Q: The target is an IraD/Gp25-like domain-containing protein from Spirochaetota: MRDIRVGENDLVFNYSDFASVEGKDLLVQSLVRRLMTVKGSLFYAPEFGSRLYQFIQAGIDSLVLDSVKAEIIETVESFNSVVPETVKCSVSYQVPDIITAEVSFYFYGLDDLVRLGIVIGREVSAEVL

The starting antibody Fv, with heavy (H:) and light (L:) chains each numbered sequentially and target residues left unprefixed, is: VH: QVQLQESGPGLVAPSQSLSITCTVSGFSLDDNAVNWVRQPPGKGLEWLGMIDYFGDTAYNSALKSRLSISKDNSKSQVFLKMNSLHTDDTARYYCAREYRGQLKYWGQGTTLTVSS VL: DIVLTQSPASLSASVGETVTITCRASGNVRKVLAWYQQKQGKSPQLLVYYSNQLADGVPSRFSGSGSGTQYSLKINSLQPDDFGSYYCQHFSRDAYTFGGGTKLEIK

Co-folded model of the target and the binder:
Amino acid sequence: MRDIRVGENDLVFNYSDFASVEGKDLLVQSLVRRLMTVKGSLFYAPEFGSRLYQFIQAGIDSLVLDSVKAEIIETVESFNSVVPETVKCSVSYQVPDIITAEVSFYFYGLDDLVRLGIVIGREVSAEVL
Amino acid sequence: QVQLQESGPGLVAPSQSLSITCTVSGFSLDDNAVNWVRQPPGKGLEWLGMIDYFGDTAYNSALKSRLSISKDNSKSQVFLKMNSLHTDDTARYYCAREYRGQLKYWGQGTTLTVSS
Amino acid sequence: DIVLTQSPASLSASVGETVTITCRASGNVRKVLAWYQQKQGKSPQLLVYYSNQLADGVPSRFSGSGSGTQYSLKINSLQPDDFGSYYCQHFSRDAYTFGGGTKLEIK
């Protein structure tokens, strides 16, 4: 299984092992794309994406860091396969107008900790760490 | 293999402070959270707090004003400090490694007696 | 904060019997509930996580079940090695909570 499709999510989240190893890679890539995609920019899936673009070049402000953290957590928790109680997130300024974050979590039924790095500078980028 | 070992003073007078060290091996504190749990004699388990791999801490709300957890990743050590000890703080103190949010790996624990 | 209430507080049973221990949560814990065994003088050992998943090396005569606020640990065909204390546990991002424990004694 290489792609997430209707009905294939059921295979990825099967109840005895929660998810398969092949399904994990697809879920991770989908989450990475969701973090980087402007919410509402996909006509056929307007709820897909995040609002992290709102923080591009934001000045130093503790409320900005709290808002970025909340948005990352909300986006990660939007995946039903993520165990919400395991989501940990750290957000900081690297320089006055660049925000960096790490988020970590587990999928149901998988042993590997997933770690993602996020940089909000002139654009939003995310990668598996 | 994963191991955790607690070490502490054993006996402390009331009103003094406790310092217990958890020394870990077989895993990195850069990648793993550690929790502290205590058990008074003949009683159940009580969660005290945790430190995650980002260095962020959380504490039992009833004990938060007296607790401090810190770590030194380079020494593979996690530290529990508790101020203003009472005789009710007499317990066995454990550190445990988080795995998938569960407390899968435990130290053997160290006993603290708070007595005059 | 979630409160876990275990029952019974103590239980006597014979080798070969089947017992069930319950854990009630004060709110929906979404199957984020674990069971630990603690033998006299030993550290706790994880038995079950996520309500019904056996930890590695745990015999299949142990089983967990439940959802929402109601959870159970069932032990089929008790062995001498099964006597001790059992704890349920829930965690959130910011806190861990244990039940009060159930002491399982040989009759």

A: All structures and binding effects here are computed predictions, not measurements.

Q: Would H:D30E+H:D52G make a stronger or a weaker binder?

A: Weaker, by prediction. H:D52 rests against the target's K88, and glycine gives that up, although H:M50 now meets the lysine. Position H:30 only grazes R115 either way, so the loss beside K88 is the likelier cause.

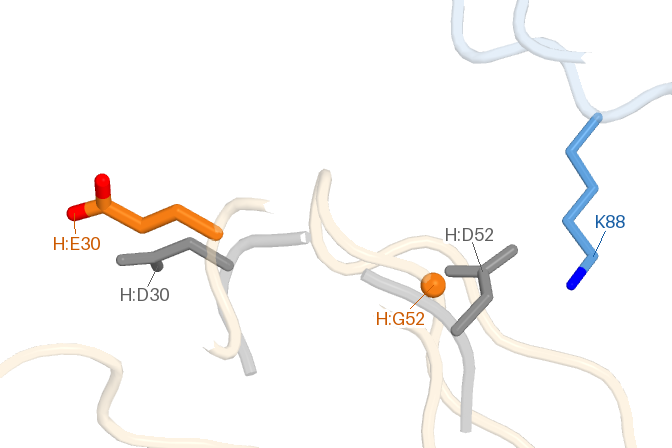
H:D30E+H:D52G with K88, showing old side chains in gray, new ones in orange and target residues in blue. These views use one predicted model apiece and draw its polar contacts as dashes; the description keeps to bonds found in a majority of the models.

Q: Does binding go down after H:A33D+L:S92H+L:R93Y?

A: Yes, predicted binding drops sharply. In the baseline, L:R93 forms a salt bridge with E77, lies against I73 and V87, and hydrogen-bonds to the backbone of P84 and V87. The other two positions make little or no contact. The candidate has no reliable pose, so the cause stays open.

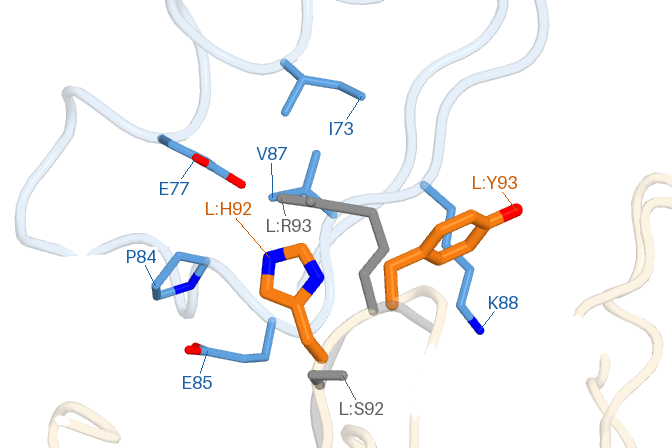
L:R93Y and L:S92H with I73, E77, E85 and V87.

Q: Is H:D30T+L:F91L beneficial, detrimental or neutral?

A: Strongly detrimental, as modelled. L:F91 sits against E85 and T86, while H:D30 hardly reaches R115. A smaller leucine might support that target loop less well, but the new complex is too uncertain to tell.

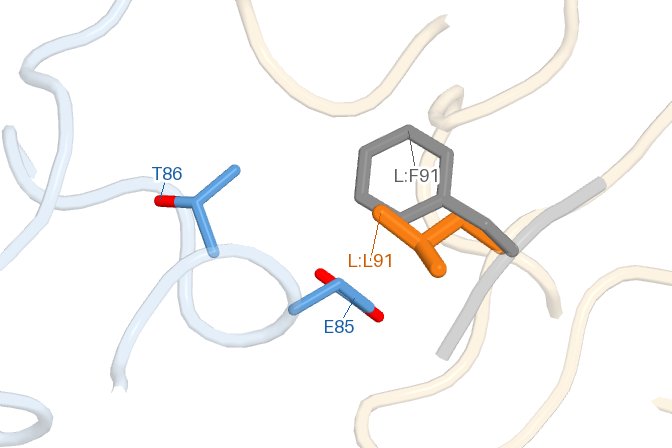
L:F91L with E85 and T86.

Q: What does L:F91L+L:S92H do to target engagement?

A: Much stronger engagement is predicted, and this becomes the baseline. In CDR-L3, histidine hydrogen-bonds to E85, which the shorter serine only brushed, and leucine keeps the T86 contact.

The pose also shifts. H:D52 forms a salt bridge with K88, H:E98 hydrogen-bonds to Y106, and H:Y53 moves its hydrogen bond from S104 to R115, while H:D31 loses its bridge to R115. Each change fared badly in other company, so they may work as a pair.

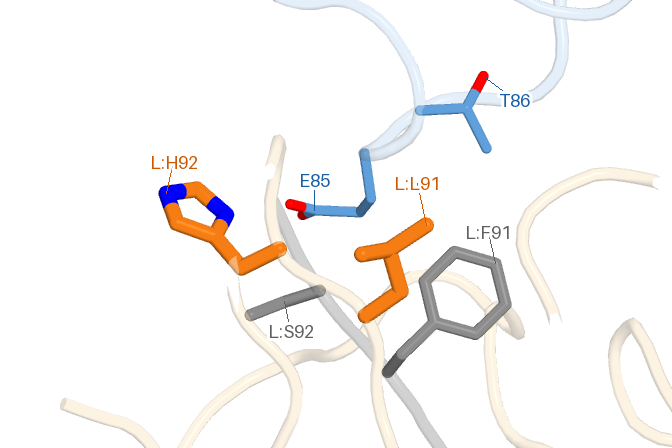
L:F91L+L:S92H with E85 and T86.

Q: Does binding rise after H:D30T+L:R93Y?

A: No, it is predicted to fall steeply. H:D30 has no stable contact here, whereas L:R93 pairs with E77 and bonds to the backbone of E85 and V87. Neutral tyrosine cannot keep the salt bridge, a possible cost, though no dependable pose shows what happens.

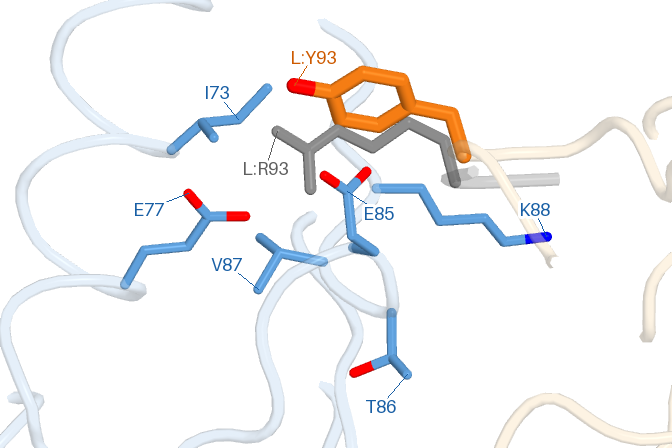
L:R93Y laid onto the baseline pose, with I73, E77, E85 and V87.

Q: Is H:F54H+L:R30Y+L:V32I a stronger or a weaker candidate?

A: Far weaker, the prediction suggests. In CDR-L1, L:R30 bridges to E77 and E85, and L:V32 lies against P84 and E85. H:F54 contacts E102 and R115. Removing a positive charge from the acidic patch plausibly hurts, but the candidate cannot be placed reliably and the changes are not separated.

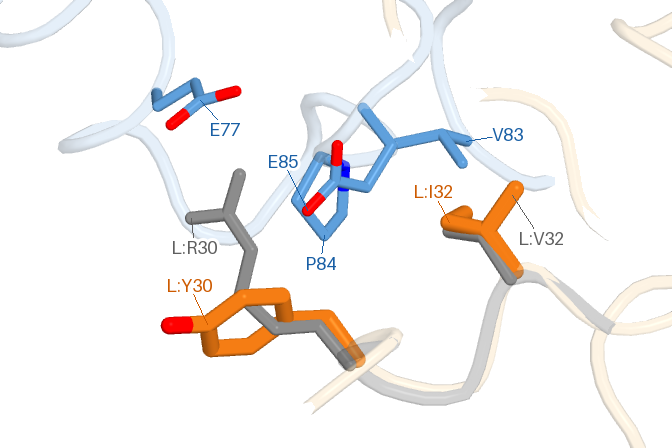
L:R30Y and L:V32I laid onto the baseline pose, with E77, V83, P84 and E85.

Q: With H:Y53D+H:Y99N+H:R100H, does binding go down?

A: Yes, a long way in the model, with no settled pose. H:Y53 lies against L113 and R115, a surface aspartate is probably too short to cover. In CDR-H3, H:Y99 only skims D111, but H:R100 forms a salt bridge with it that a mostly neutral histidine would struggle to replace.

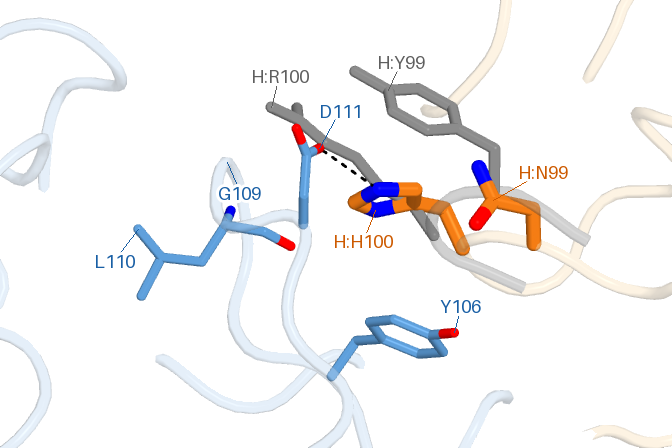
H:R100H and H:Y99N with Y106, G109, L110 and D111.

Q: Which label fits H:A33D+H:D52L+L:R93Y: beneficial, detrimental or neutral?

A: Beneficial, by prediction, and all three changes join the baseline. H:D33 in CDR-H1 forms a salt bridge with K88 where alanine made no lasting contact, and H:L52 trades its predecessor's bridge for packing against that lysine. L:Y93 hydrogen-bonds to E77 and spreads over I73, E85 and V87. H:D31 also regains R115, while H:E98 loses its bond to Y106.

Both earlier candidates with L:R93Y did poorly, so its value seems to depend on context, perhaps including this new arrangement around K88.

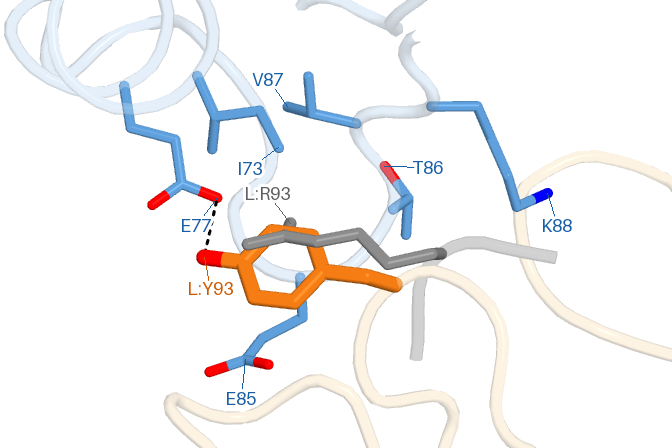
L:R93Y with I73, E77, E85 and V87.

Q: What should H:Y53R+L:Y50V+L:Y93D mean for engagement?

A: Much weaker engagement is expected. L:D93 loses the ring's packing and puts a negative charge near E77, which probably repels it. H:R53 contacts S104 and L113 but drops the hydrogen bonds to E102 and R115, and L:V50 no longer reaches V83. All three may contribute.

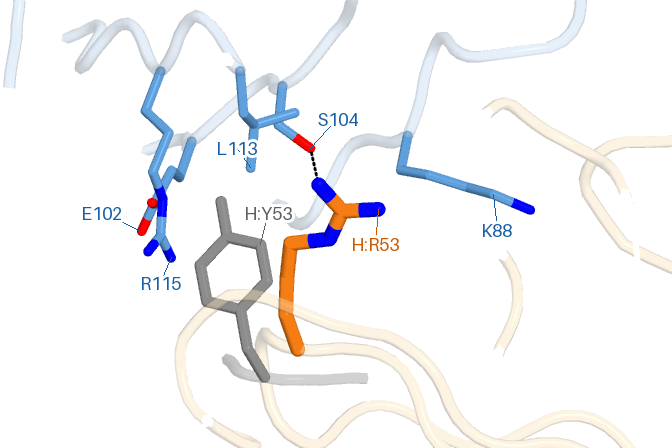
H:Y53R with E102, S104, L113 and R115.

Q: Does H:D33E+H:F54L raise binding?

A: No, computed binding falls. The longer acid keeps the K88 bridge, but leucine retains only E102 from the K88, C89, S90 and E102 surface that phenylalanine covered. H:Y53 also leaves S104. These strands seem to suit a broad, flat ring.

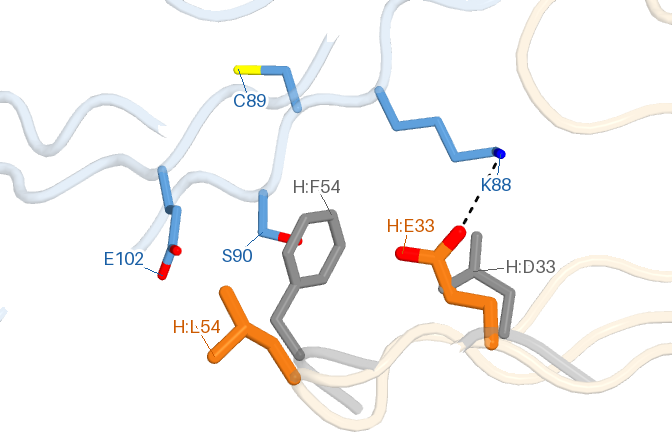
H:F54L and H:D33E with K88, C89, S90 and E102.

Q: Would H:D30T+H:Y99R bind more strongly or more weakly?

A: Neither; it is predicted to be about equivalent, and the baseline stays. Before and after, H:30 just brushes R115, and H:99 just brushes Y106 and D111. This tolerance hints that H:D30T was not the main trouble earlier.

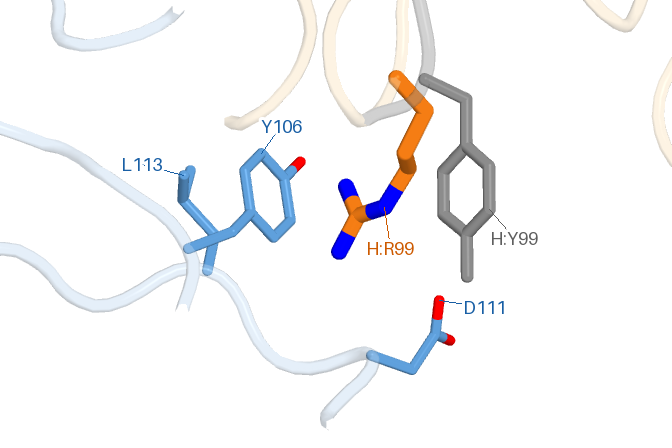
H:Y99R with Y106, D111 and L113.

Q: Does binding drop with H:D56N+L:R30K+L:Y93R?

A: Yes, the predicted drop is large. H:N56 keeps the hydrogen bond to S90. L:K30 still pairs with E85 but loses E77, perhaps because lysine lacks arginine's wide, forked tip. L:R93 bridges to E77 but gives up packing against it and V87. The light-chain changes look more responsible, though neither is isolated.

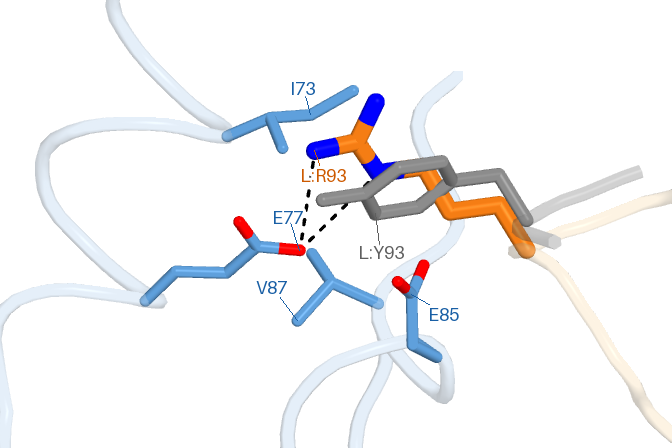
L:Y93R with I73, E77, E85 and V87.

Q: Beneficial, detrimental or neutral: L:R30W+L:H90K+L:H92R?

A: Severely detrimental, by prediction. All three baseline residues meet E85: L:R30 by a salt bridge, L:H90 by packing and L:H92 by a hydrogen bond. New positive charges apparently cannot make up for disturbing them, but there is no trustworthy pose to explain why.

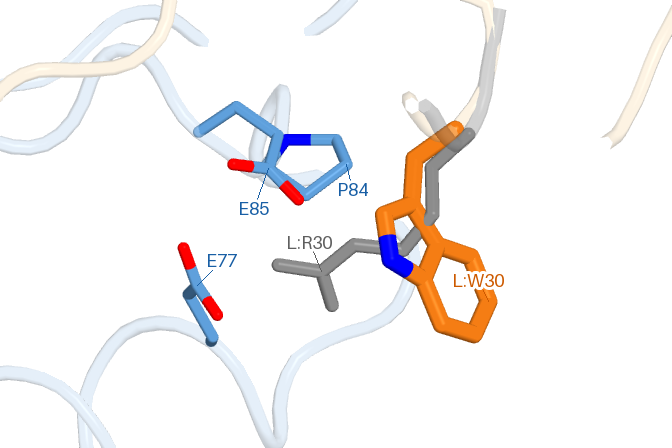
L:R30W laid onto the baseline pose, with E77, P84 and E85.

Q: How does engagement respond to H:D31N+H:Y99R?

A: Little change is predicted, so neither is kept. H:N31 loses the salt bridge to R115, while H:R99 gains one to D111 and bonds to its backbone. H:R100 also loses its backbone bond with Y106. Gains and losses may cancel.

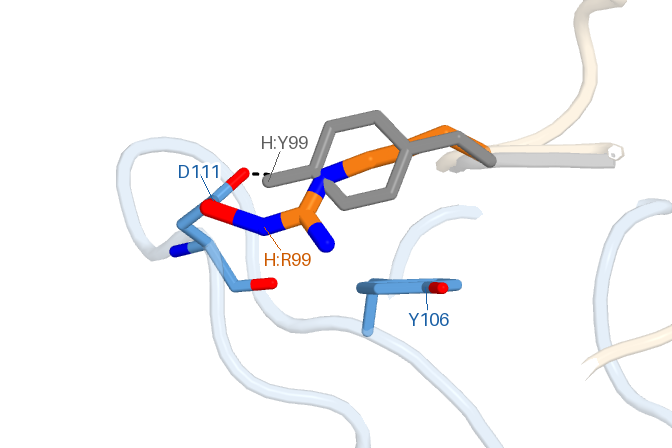
H:Y99R with Y106 and D111.

Q: Does binding rise with H:D30T+H:N32Y?

A: No, it stays about flat in the model, and the baseline stands. H:T30 scarcely meets R115, and H:32 has no stable contact as either residue. Elsewhere, H:E98 swaps its K88 bridge for a hydrogen bond to Y106, and H:Y53 gains one to S104.

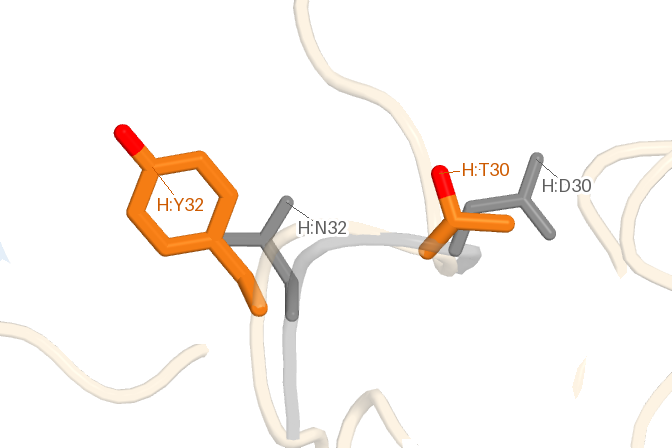
H:D30T+H:N32Y, with no target residue close enough to draw.

Q: Which design comes out best overall?

A: The one carrying H:A33D+H:D52L+L:F91L+L:S92H+L:R93Y, which has a confidently modelled interface and is predicted to bind far better than the start: VH: QVQLQESGPGLVAPSQSLSITCTVSGFSLDDNDVNWVRQPPGKGLEWLGMILYFGDTAYNSALKSRLSISKDNSKSQVFLKMNSLHTDDTARYYCAREYRGQLKYWGQGTTLTVSS VL: DIVLTQSPASLSASVGETVTITCRASGNVRKVLAWYQQKQGKSPQLLVYYSNQLADGVPSRFSGSGSGTQYSLKINSLQPDDFGSYYCQHLHYDAYTFGGGTKLEIK

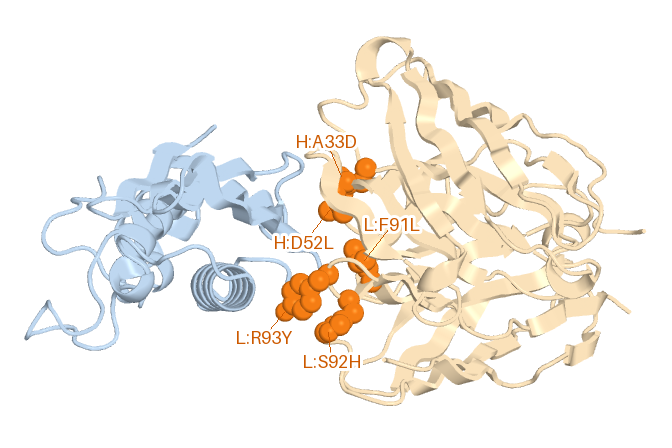
The whole final complex, with the target pale blue, the binder pale orange and side chains that differ from the start as orange spheres.

Q: What does this target want from a binder?

A: Around E77 and E85, the predictions favor arginine at L:30 to span both acids, histidine at L:92 to hydrogen-bond, and leucine beside it at L:91. They favor tyrosine over I73 and V87 at L:93, at least when K88 has an acid at H:33 and leucine at H:52. On the strands they favor aromatic rings at H:53 and H:54, with arginine at H:100 facing D111 in a nearby loop.

H:30, H:32 and H:99 appear tolerant. The predictions discourage glycine at H:52, an acid near E77, and replacing those rings or arginines. Since every candidate combines changes, each single-position preference remains an inference.